# Fitting a nanobody to a nucleoid-associated protein

The target is a nucleoid-associated protein from a marine sediment metagenome, and the sequence used here may be just one domain of it.

Target sequence: MNKKIVGESGAGLVKITLNYLGKAIQVEIDDLIFKETDKQLVSDLFVAALNNVFEKYDTIIKEQIAKTYGIGKNTSLPPLMPGTNGFKN

Its binding site combines helical surface, part of a strand and neighboring loops, with both acidic and nonpolar side chains on display. The binder is a nanobody, a single antibody domain whose recognition loops are called CDR1, CDR2 and CDR3.

Starting nanobody: QVQLQESGGGLVQPGGSLRLSCAASGFTISNSLLRWYRQAPGEEREFVAFINRDGDYTNYADSVKGRFTISRDNGKNTLYLQMNSLKPEDTAVYFCVAVSRRARTSWGQGTQVTVSS

This is the structural model for those sequences.
Amino acid sequence: MNKKIVGESGAGLVKITLNYLGKAIQVEIDDLIFKETDKQLVSDLFVAALNNVFEKYDTIIKEQIAKTYGIGKNTSLPPLMPGTNGFKN
Amino acid sequence: QVQLQESGGGLVQPGGSLRLSCAASGFTISNSLLRWYRQAPGEEREFVAFINRDGDYTNYADSVKGRFTISRDNGKNTLYLQMNSLKPEDTAVYFCVAVSRRARTSWGQGTQVTVSS
């Protein structure tokens, strides 16, 4: 489960999930949204959820890059990801 | 300035009733999606009730159906939750939430409801 990053908006009314490659893999929509007739309100919630998940992705991937290249870690530890998920597809 | 203020919480015996109010200031609730949530200590926040903008559609969590009634008074700019037949498991901090255009989400500060003998 360490492959998922979840963003949300509207106190959880819309949730969008990315994997660590930045691909969107799931959108969860509260039933309330399907009952709402204000299209602009609904659209705003999706935009906000997208921006939220993109911000989280940026933070997490930058931390992963720093960890992979040894920034701020013990120099006595070998690389943990030889040639696989550490190089993204 | 946008604010939501809950009131009406307190200590009540099982089987009792409370009416929560959520007064909005700095915006009108007529353009907002309105919900009640609750959170008991150490638990995740839980949906309680929803009312649409026109007030003609409501929905409730299964655990409160038939006991709780959500309503809104756009003229008083206030959201209500009538809670009847209260049980100890209803003990929580209750929050009102308004969700508006531009994804503006406003939370009240919460009001404590405690159901205990």

Residues are numbered sequentially along each chain, without an antibody numbering scheme. All structures and binding effects described here are model predictions and should not be taken as laboratory results. Each step makes one edit to the baseline, the best design so far, and is judged against it.

## The CDR1 side of the interface

What happens when the nanobody's Arg35 is changed to Gln? The edit is predicted to weaken binding. Arg35 forms a salt bridge with the target's Asp30 and lies against its Leu13 and Leu32. Glutamine is shorter and uncharged, so it may leave Asp30 without a partner in these surroundings, although the edited complex is too uncertain to confirm that. The baseline keeps arginine.

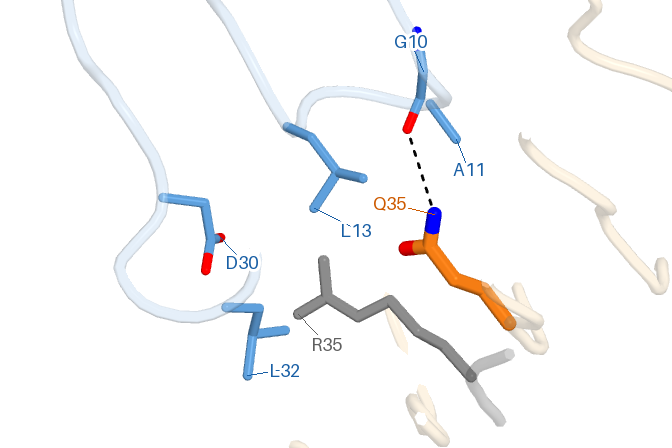
Arg35 to Gln, with the old side chain in gray, the new one in orange, and target residues including Leu13, Asp30 and Leu32 in blue. Throughout, dashed lines are the polar contacts of just the one model drawn; a bond that most other predictions lack is treated as absent in the text.

How does Leu33 to Phe fare in the same loop? It underperforms in silico and is dropped. Leucine nestles against the target's Leu32, Glu36 and Leu41. Phenylalanine is also hydrophobic, but its broad, rigid ring may not fit the same space. No reliable binding arrangement emerges to test that idea.

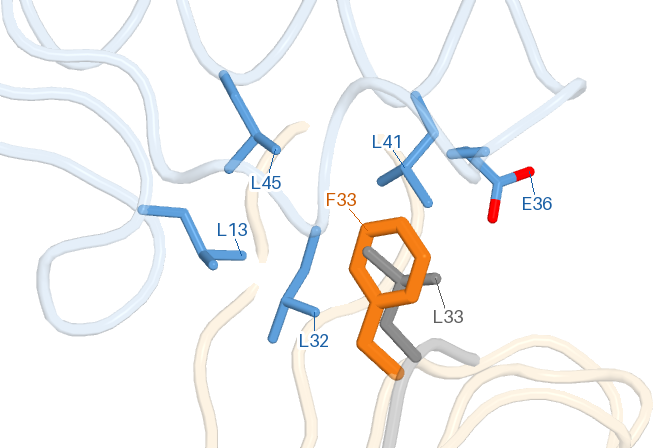
Leu33 to Phe, shown with target residues including Leu32, Glu36 and Leu41.

## CDR3 along the target's helix and loop

What does Val99 to Gly do in CDR3? Binding is predicted to weaken, so valine stays. Its side chain meets the target's Gly10, Leu13 and Leu45, linking a loop, a strand and a helix. The model cannot place the glycine variant with confidence, but removing the side chain would plausibly leave a gap in this nonpolar patch.

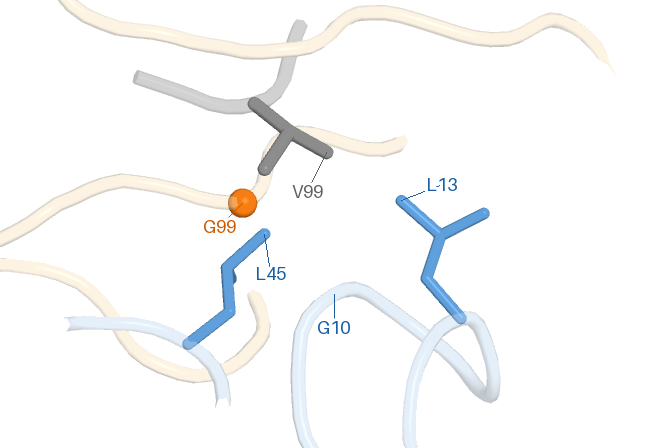
Val99 to Gly, with the target's Gly10, Leu13 and Leu45.

What about Ser100 to Thr, one position along? This edit underperforms in silico and is not kept. Serine only grazes the target's Leu41, and the threonine variant has no dependable docked structure. So faint a contact does not explain the result.

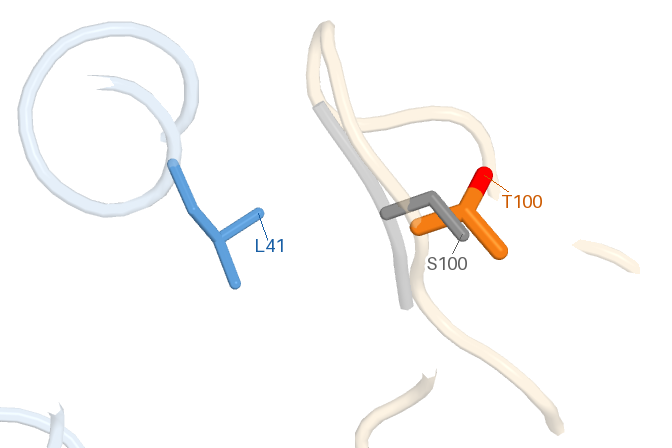
Ser100 to Thr, beside the target's Leu41.

How does the design respond to Val99 to Leu? The predicted weakening is large, and the baseline stands. Leucine could in principle offer the same hydrophobic contact to the target's Gly10, Leu13 and Leu45, yet its complex is poorly defined. Together with the glycine result, this suggests a tight space in which extra length is especially costly.

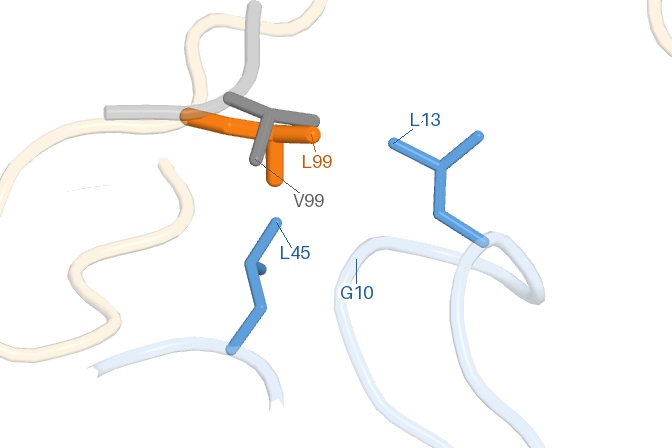
Val99 to Leu, with the target's Gly10, Leu13 and Leu45.

Further along CDR3, what comes of Thr105 to Tyr? The edit is predicted to weaken binding and is discarded. Threonine rests against the target's Gly10 and Ala11, small residues that let a partner come close to the backbone. A large aromatic ring may be hard to accommodate there, though the tyrosine's placement remains unresolved.

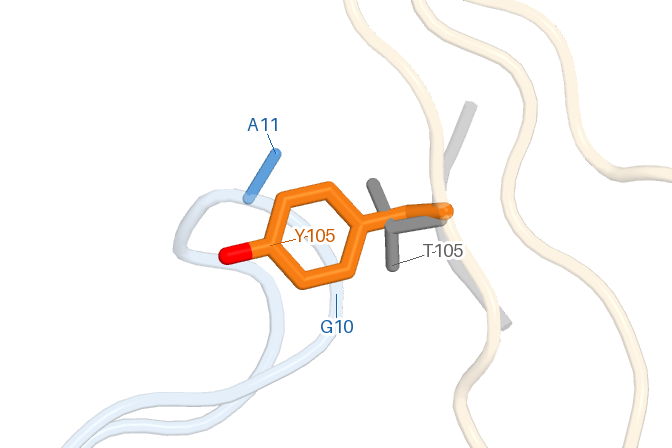
Thr105 to Tyr, next to the target's Gly10 and Ala11.

What is the effect of Arg101 to Tyr? Predicted binding is about the same. Arginine makes a salt bridge with the target's Asp38 and leans on Gln40 and Leu41. Tyrosine touches those same residues and hydrogen-bonds to Asp38, which may make up for the missing charge. Elsewhere, the nanobody's Leu33 loses contact with the target's Glu36, and its Val99 with Leu45. With no gain, arginine remains.

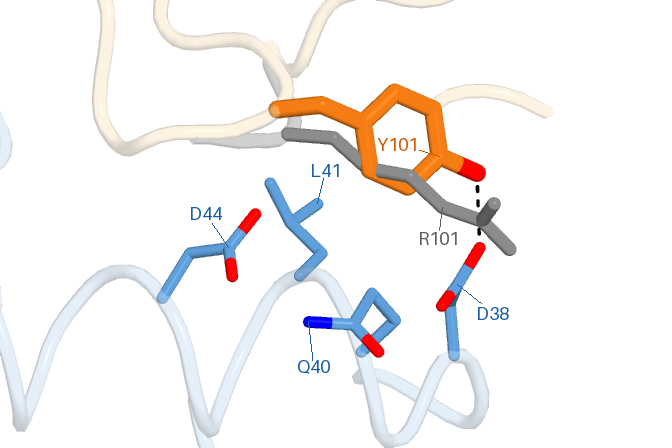
Arg101 to Tyr, with the target's Asp38, Gln40, Leu41 and Asp44.

Where does Ala103 to Thr leave the design? It underperforms in silico, so alanine is retained. Alanine's methyl group sits against Leu45 on the target's helix. Threonine adds a branch and a hydroxyl, which could crowd this close, nonpolar contact, but the model settles on no trustworthy arrangement for it.

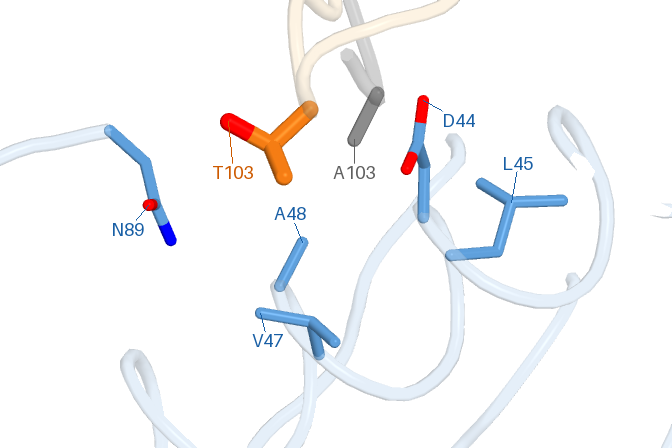
Ala103 to Thr, shown with target residues including Asp44, Leu45 and Ala48.

How does Thr105 to Gln compare with the baseline? The two are about level in silico, and threonine stays. Glutamine still touches the target's Ala11 but gives up Gly10. A flexible polar side chain seems to be tolerated here, without its amide finding a hydrogen-bond partner on the target.

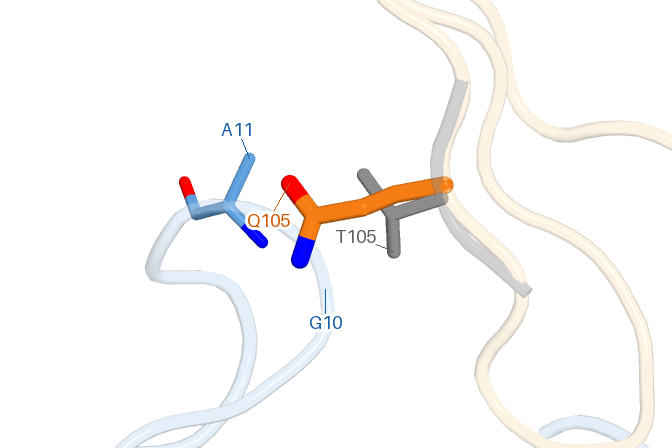
Thr105 to Gln, next to the target's Gly10 and Ala11.

And Thr105 to Leu? Predicted binding is essentially unchanged, so the edit is not adopted. Leucine keeps threonine's contacts with the target's Gly10 and Ala11, while the nanobody's Leu33 no longer reaches the target's Glu36. Making this position hydrophobic does not appear to be enough by itself.

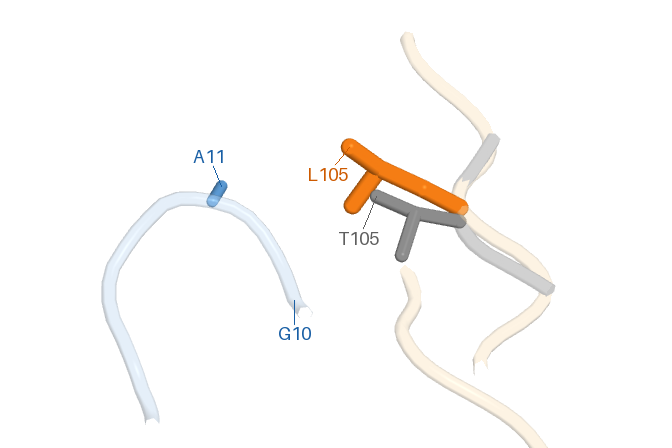
Thr105 to Leu, next to the target's Gly10 and Ala11.

What follows from Arg102 to Ile? Binding is predicted to weaken, and arginine is kept. This residue hydrogen-bonds to the target's Asp44 through its backbone, which isoleucine could also do in principle. The edited complex is too uncertain to interpret, but branching near the backbone might disturb the loop, or a positive charge might matter near this acidic surface.

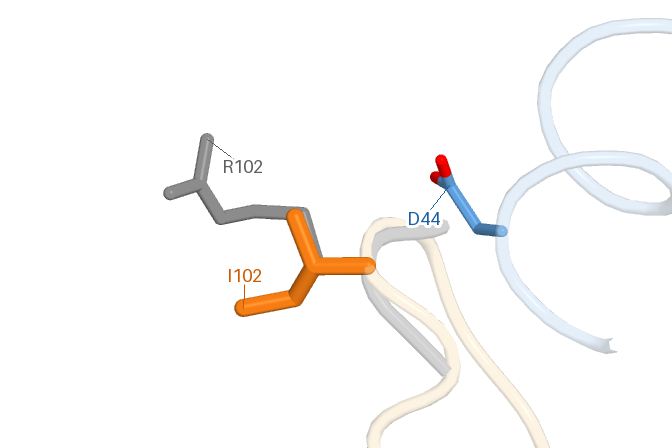
Arg102 to Ile, beside the target's Asp44.

What does Thr105 to Val bring? It outperforms the baseline in silico and is carried forward. Valine touches the target's Gly10 but loses threonine's contact with Ala11, so the contacts alone do not explain the gain. It has nearly threonine's shape, with a methyl in place of the hydroxyl. Given the tyrosine, glutamine and leucine results, the position may prefer a side chain that is both compact and nonpolar.

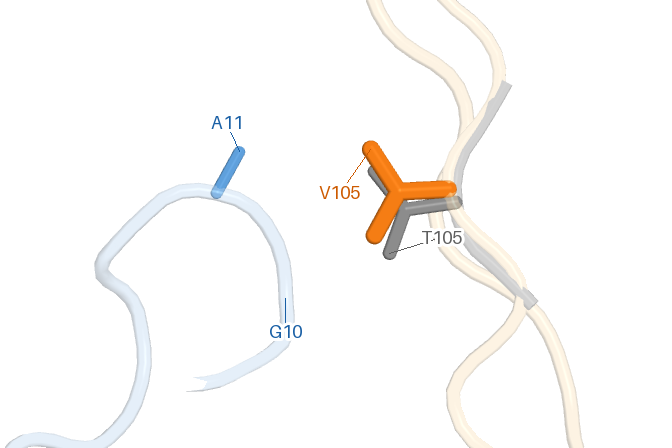
Thr105 to Val, next to the target's Gly10 and Ala11.

## CDR2 and the target's aspartates

With Val105 in place, how does Phe50 to Asn in CDR2 turn out? The edit is predicted to strengthen binding and joins the baseline. Phenylalanine touches only the target's Leu32, whereas asparagine keeps that contact and adds a hydrogen bond to Asp30. An amide probably suits this boundary between nonpolar and acidic surface better than a ring does.

The neighbors adjust too. The nanobody's Tyr57 now lies against the target's Asp31 and Leu32, and its Arg35 hydrogen-bonds to the backbone of Ala11, although Leu33 loses touch with the target's Glu36. The benefit may therefore come partly from how the surrounding residues settle.

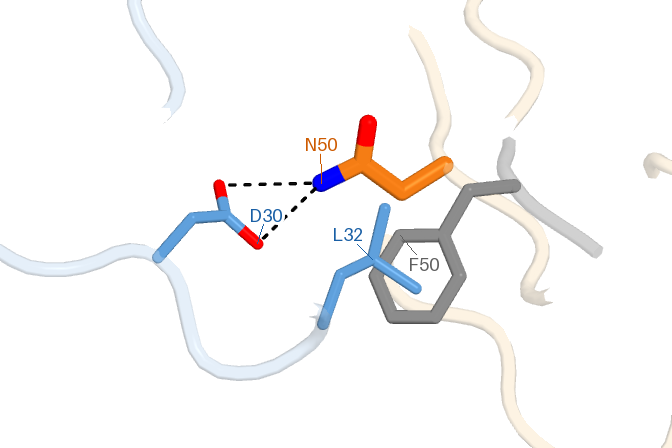
Phe50 to Asn, with the target's Asp30 and Leu32.

## CDR3 and the Leu45 helix

Back in CDR3, what does Ala103 to Tyr do? It underperforms in silico and is set aside. The ring spreads over the target's Asp44, Val47 and Ala48 but abandons alanine's partner, Leu45. The nanobody's Val99 also loses Leu45, while its Arg35 gains a hydrogen bond to the target's Gly10 backbone. As with threonine, a larger residue may keep the loop from sitting snugly on the helix.

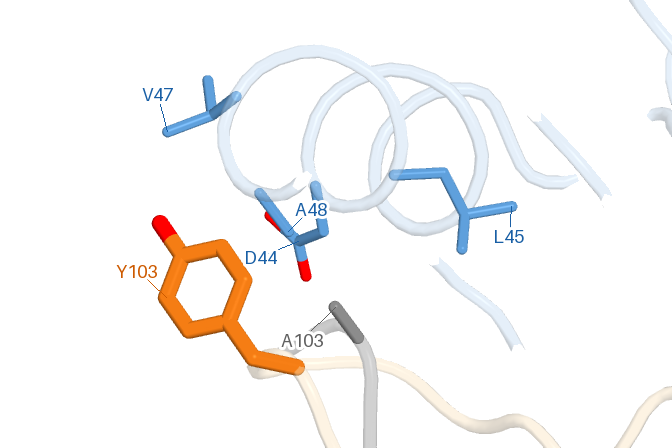
Ala103 to Tyr, with the target's Asp44, Leu45, Val47 and Ala48.

How does Val99 to Thr perform? Predicted binding holds about steady, so valine remains. Threonine, similar in shape, preserves the contacts with the target's Leu13 and Leu45 and hydrogen-bonds to the backbone of Gly10. Meanwhile the nanobody's Arg35 gives up its salt bridge with the target's Asp30, gaining a hydrogen bond to the Gly10 backbone and contact with Leu32. Shape seems to matter more than polarity at position 99.

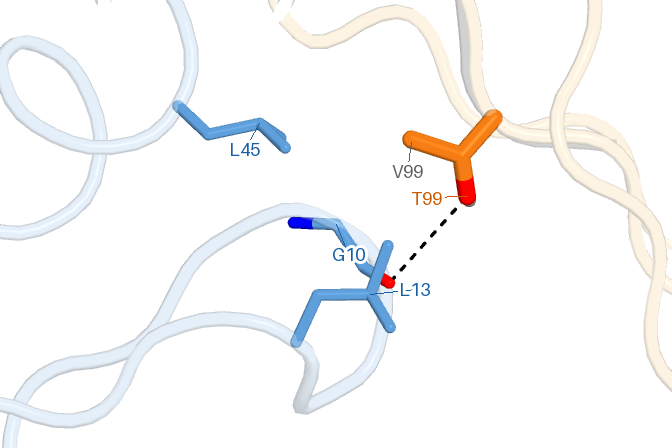
Val99 to Thr, with the target's Gly10, Leu13 and Leu45.

What happens when Arg101 to Tyr is made on the present baseline? This time it is predicted to weaken binding, and it is rejected. Tyrosine makes no lasting contact, leaving behind arginine's hold on the target's Asp38, Gln40 and Leu41. The nanobody's Arg53 takes up a salt bridge with Asp38 but lies less closely against Glu36.

Within CDR3, Val99 loses the target's Leu45, and Arg102 loses its backbone bond to Asp44, which Ala103 now touches. Tyrosine apparently substitutes for arginine only when the surroundings let it reach the same partners.

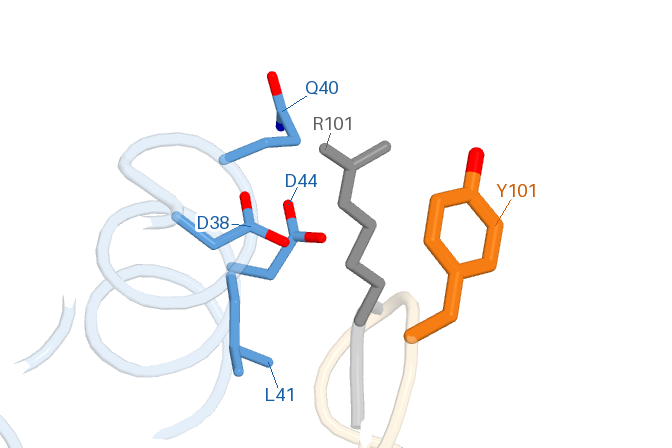
Arg101 to Tyr, with the target's Asp38, Gln40, Leu41 and Asp44.

What about Val99 to Ala? The design underperforms in silico, and valine again stays. Alanine still meets the target's Gly10 but falls short of Leu13 and Leu45. Across the variants tried, the likeliest reading is that glycine and alanine underfill the space, leucine overfills it, and valine and threonine fit.

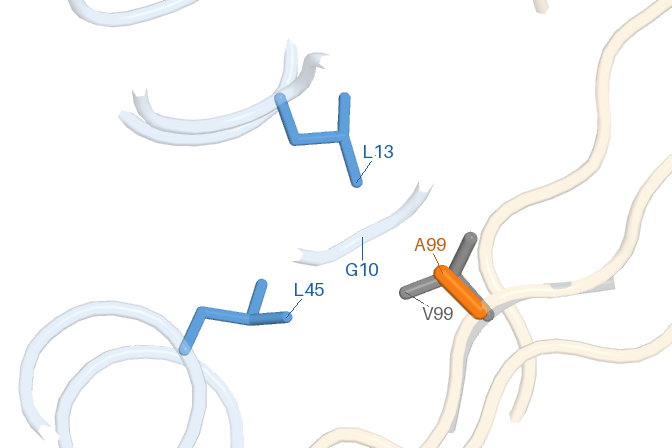
Val99 to Ala, with the target's Gly10, Leu13 and Leu45.

## CDR1 and CDR3 at the target's acidic residues

How does Arg35 to Gln fare now that Asn50 and Val105 are present? It is predicted to strengthen binding and enters the baseline. Glutamine gives up the salt bridge with the target's Asp30, keeps the contact with Leu13 and the hydrogen bond to the Ala11 backbone, and adds one to the Gly10 backbone. The nanobody's Asn59 also gains a hydrogen bond to Asp30.

This same edit underperformed in the first step. A plausible explanation is that Asn50, joined by Asn59, now satisfies Asp30, freeing position 35 to engage the target's loop. Since both Asn50 and Val105 arrived in between, neither can be given sole credit for the reversal.

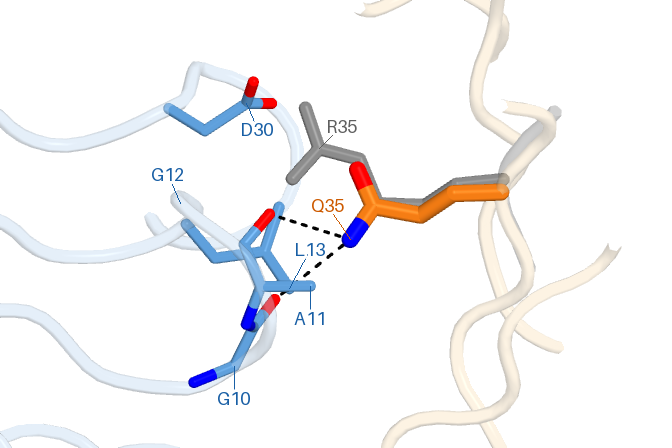
Arg35 to Gln, shown with target residues including Gly10, Ala11, Leu13 and Asp30.

What does Arg102 to Lys change? In silico the design performs about the same, and arginine is retained. Lysine preserves the backbone hydrogen bond to the target's Asp44. Set beside the isoleucine result, this suggests that a long, flexible, positive side chain suits the position, though charge and shape have not been tested separately.

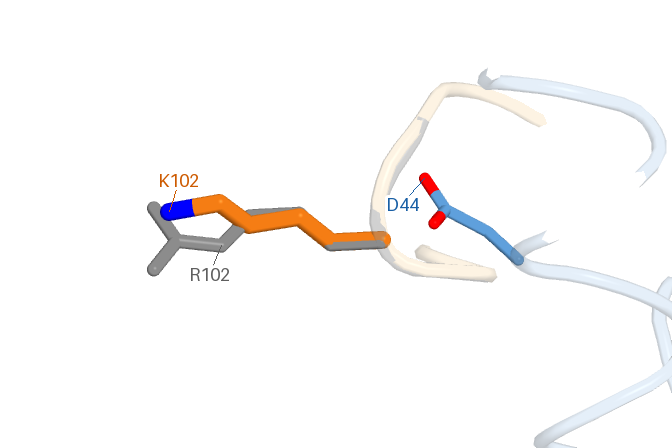
Arg102 to Lys, beside the target's Asp44.

## The assembled interface

The best design overall carries Thr105 to Val, Phe50 to Asn and Arg35 to Gln. It outperforms the starting nanobody in silico by a wide margin, and its interface is modelled with confidence.

Final nanobody: QVQLQESGGGLVQPGGSLRLSCAASGFTISNSLLQWYRQAPGEEREFVANINRDGDYTNYADSVKGRFTISRDNGKNTLYLQMNSLKPEDTAVYFCVAVSRRARVSWGQGTQVTVSS

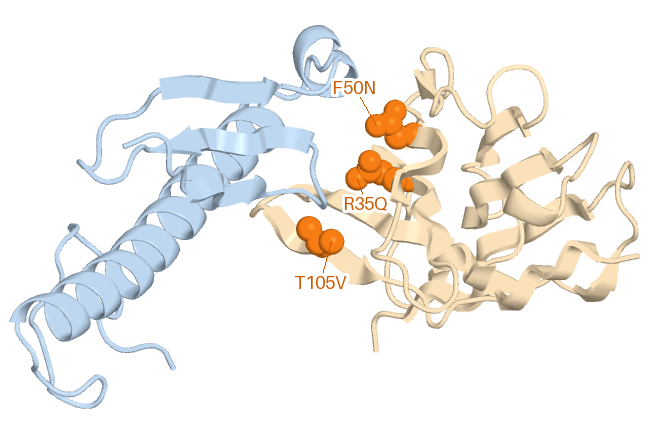
The whole final complex, with the target in pale blue, the nanobody in pale orange, and the side chains that differ from the start as orange spheres.

## What this target wants from a binder

The predictions favor closely fitting, modestly sized side chains over the target's Leu13, Leu32, Leu41 and Leu45. On the nanobody, that means leucine at 33, valine or the similarly shaped threonine at 99, and alanine at 103.

At the target's Gly10 and Ala11 loop, they favor compact, nonpolar Val105 and hydrogen bonds to the backbone from Gln35 and the framework's Tyr37, with Trp107 resting alongside. Glutamine at 35 is favored only in the design that already has Asn50 and Val105.

For the acidic surface, the favored design offers hydrogen-bond donors and positive charges. Asn50 and Asn59 meet the target's Asp30, Tyr57 meets Asp31, Arg53 meets Glu36 and Thr37, and Arg101 meets Asp38. Arginine or lysine at 102 bonds to Asp44 through the backbone. Of these, positions 53, 57 and 59 are never edited, so their roles rest on modelled contacts alone, as do those of Tyr37 and Trp107.

The predictions argue against aromatic rings at 33, 50, 103 and 105, against shrinking or lengthening residue 99, and against threonine at 100 or 103, isoleucine at 102 and, in the later design, tyrosine at 101. They also favor judging each edit in its current surroundings, since the same substitution can fare differently once other residues change.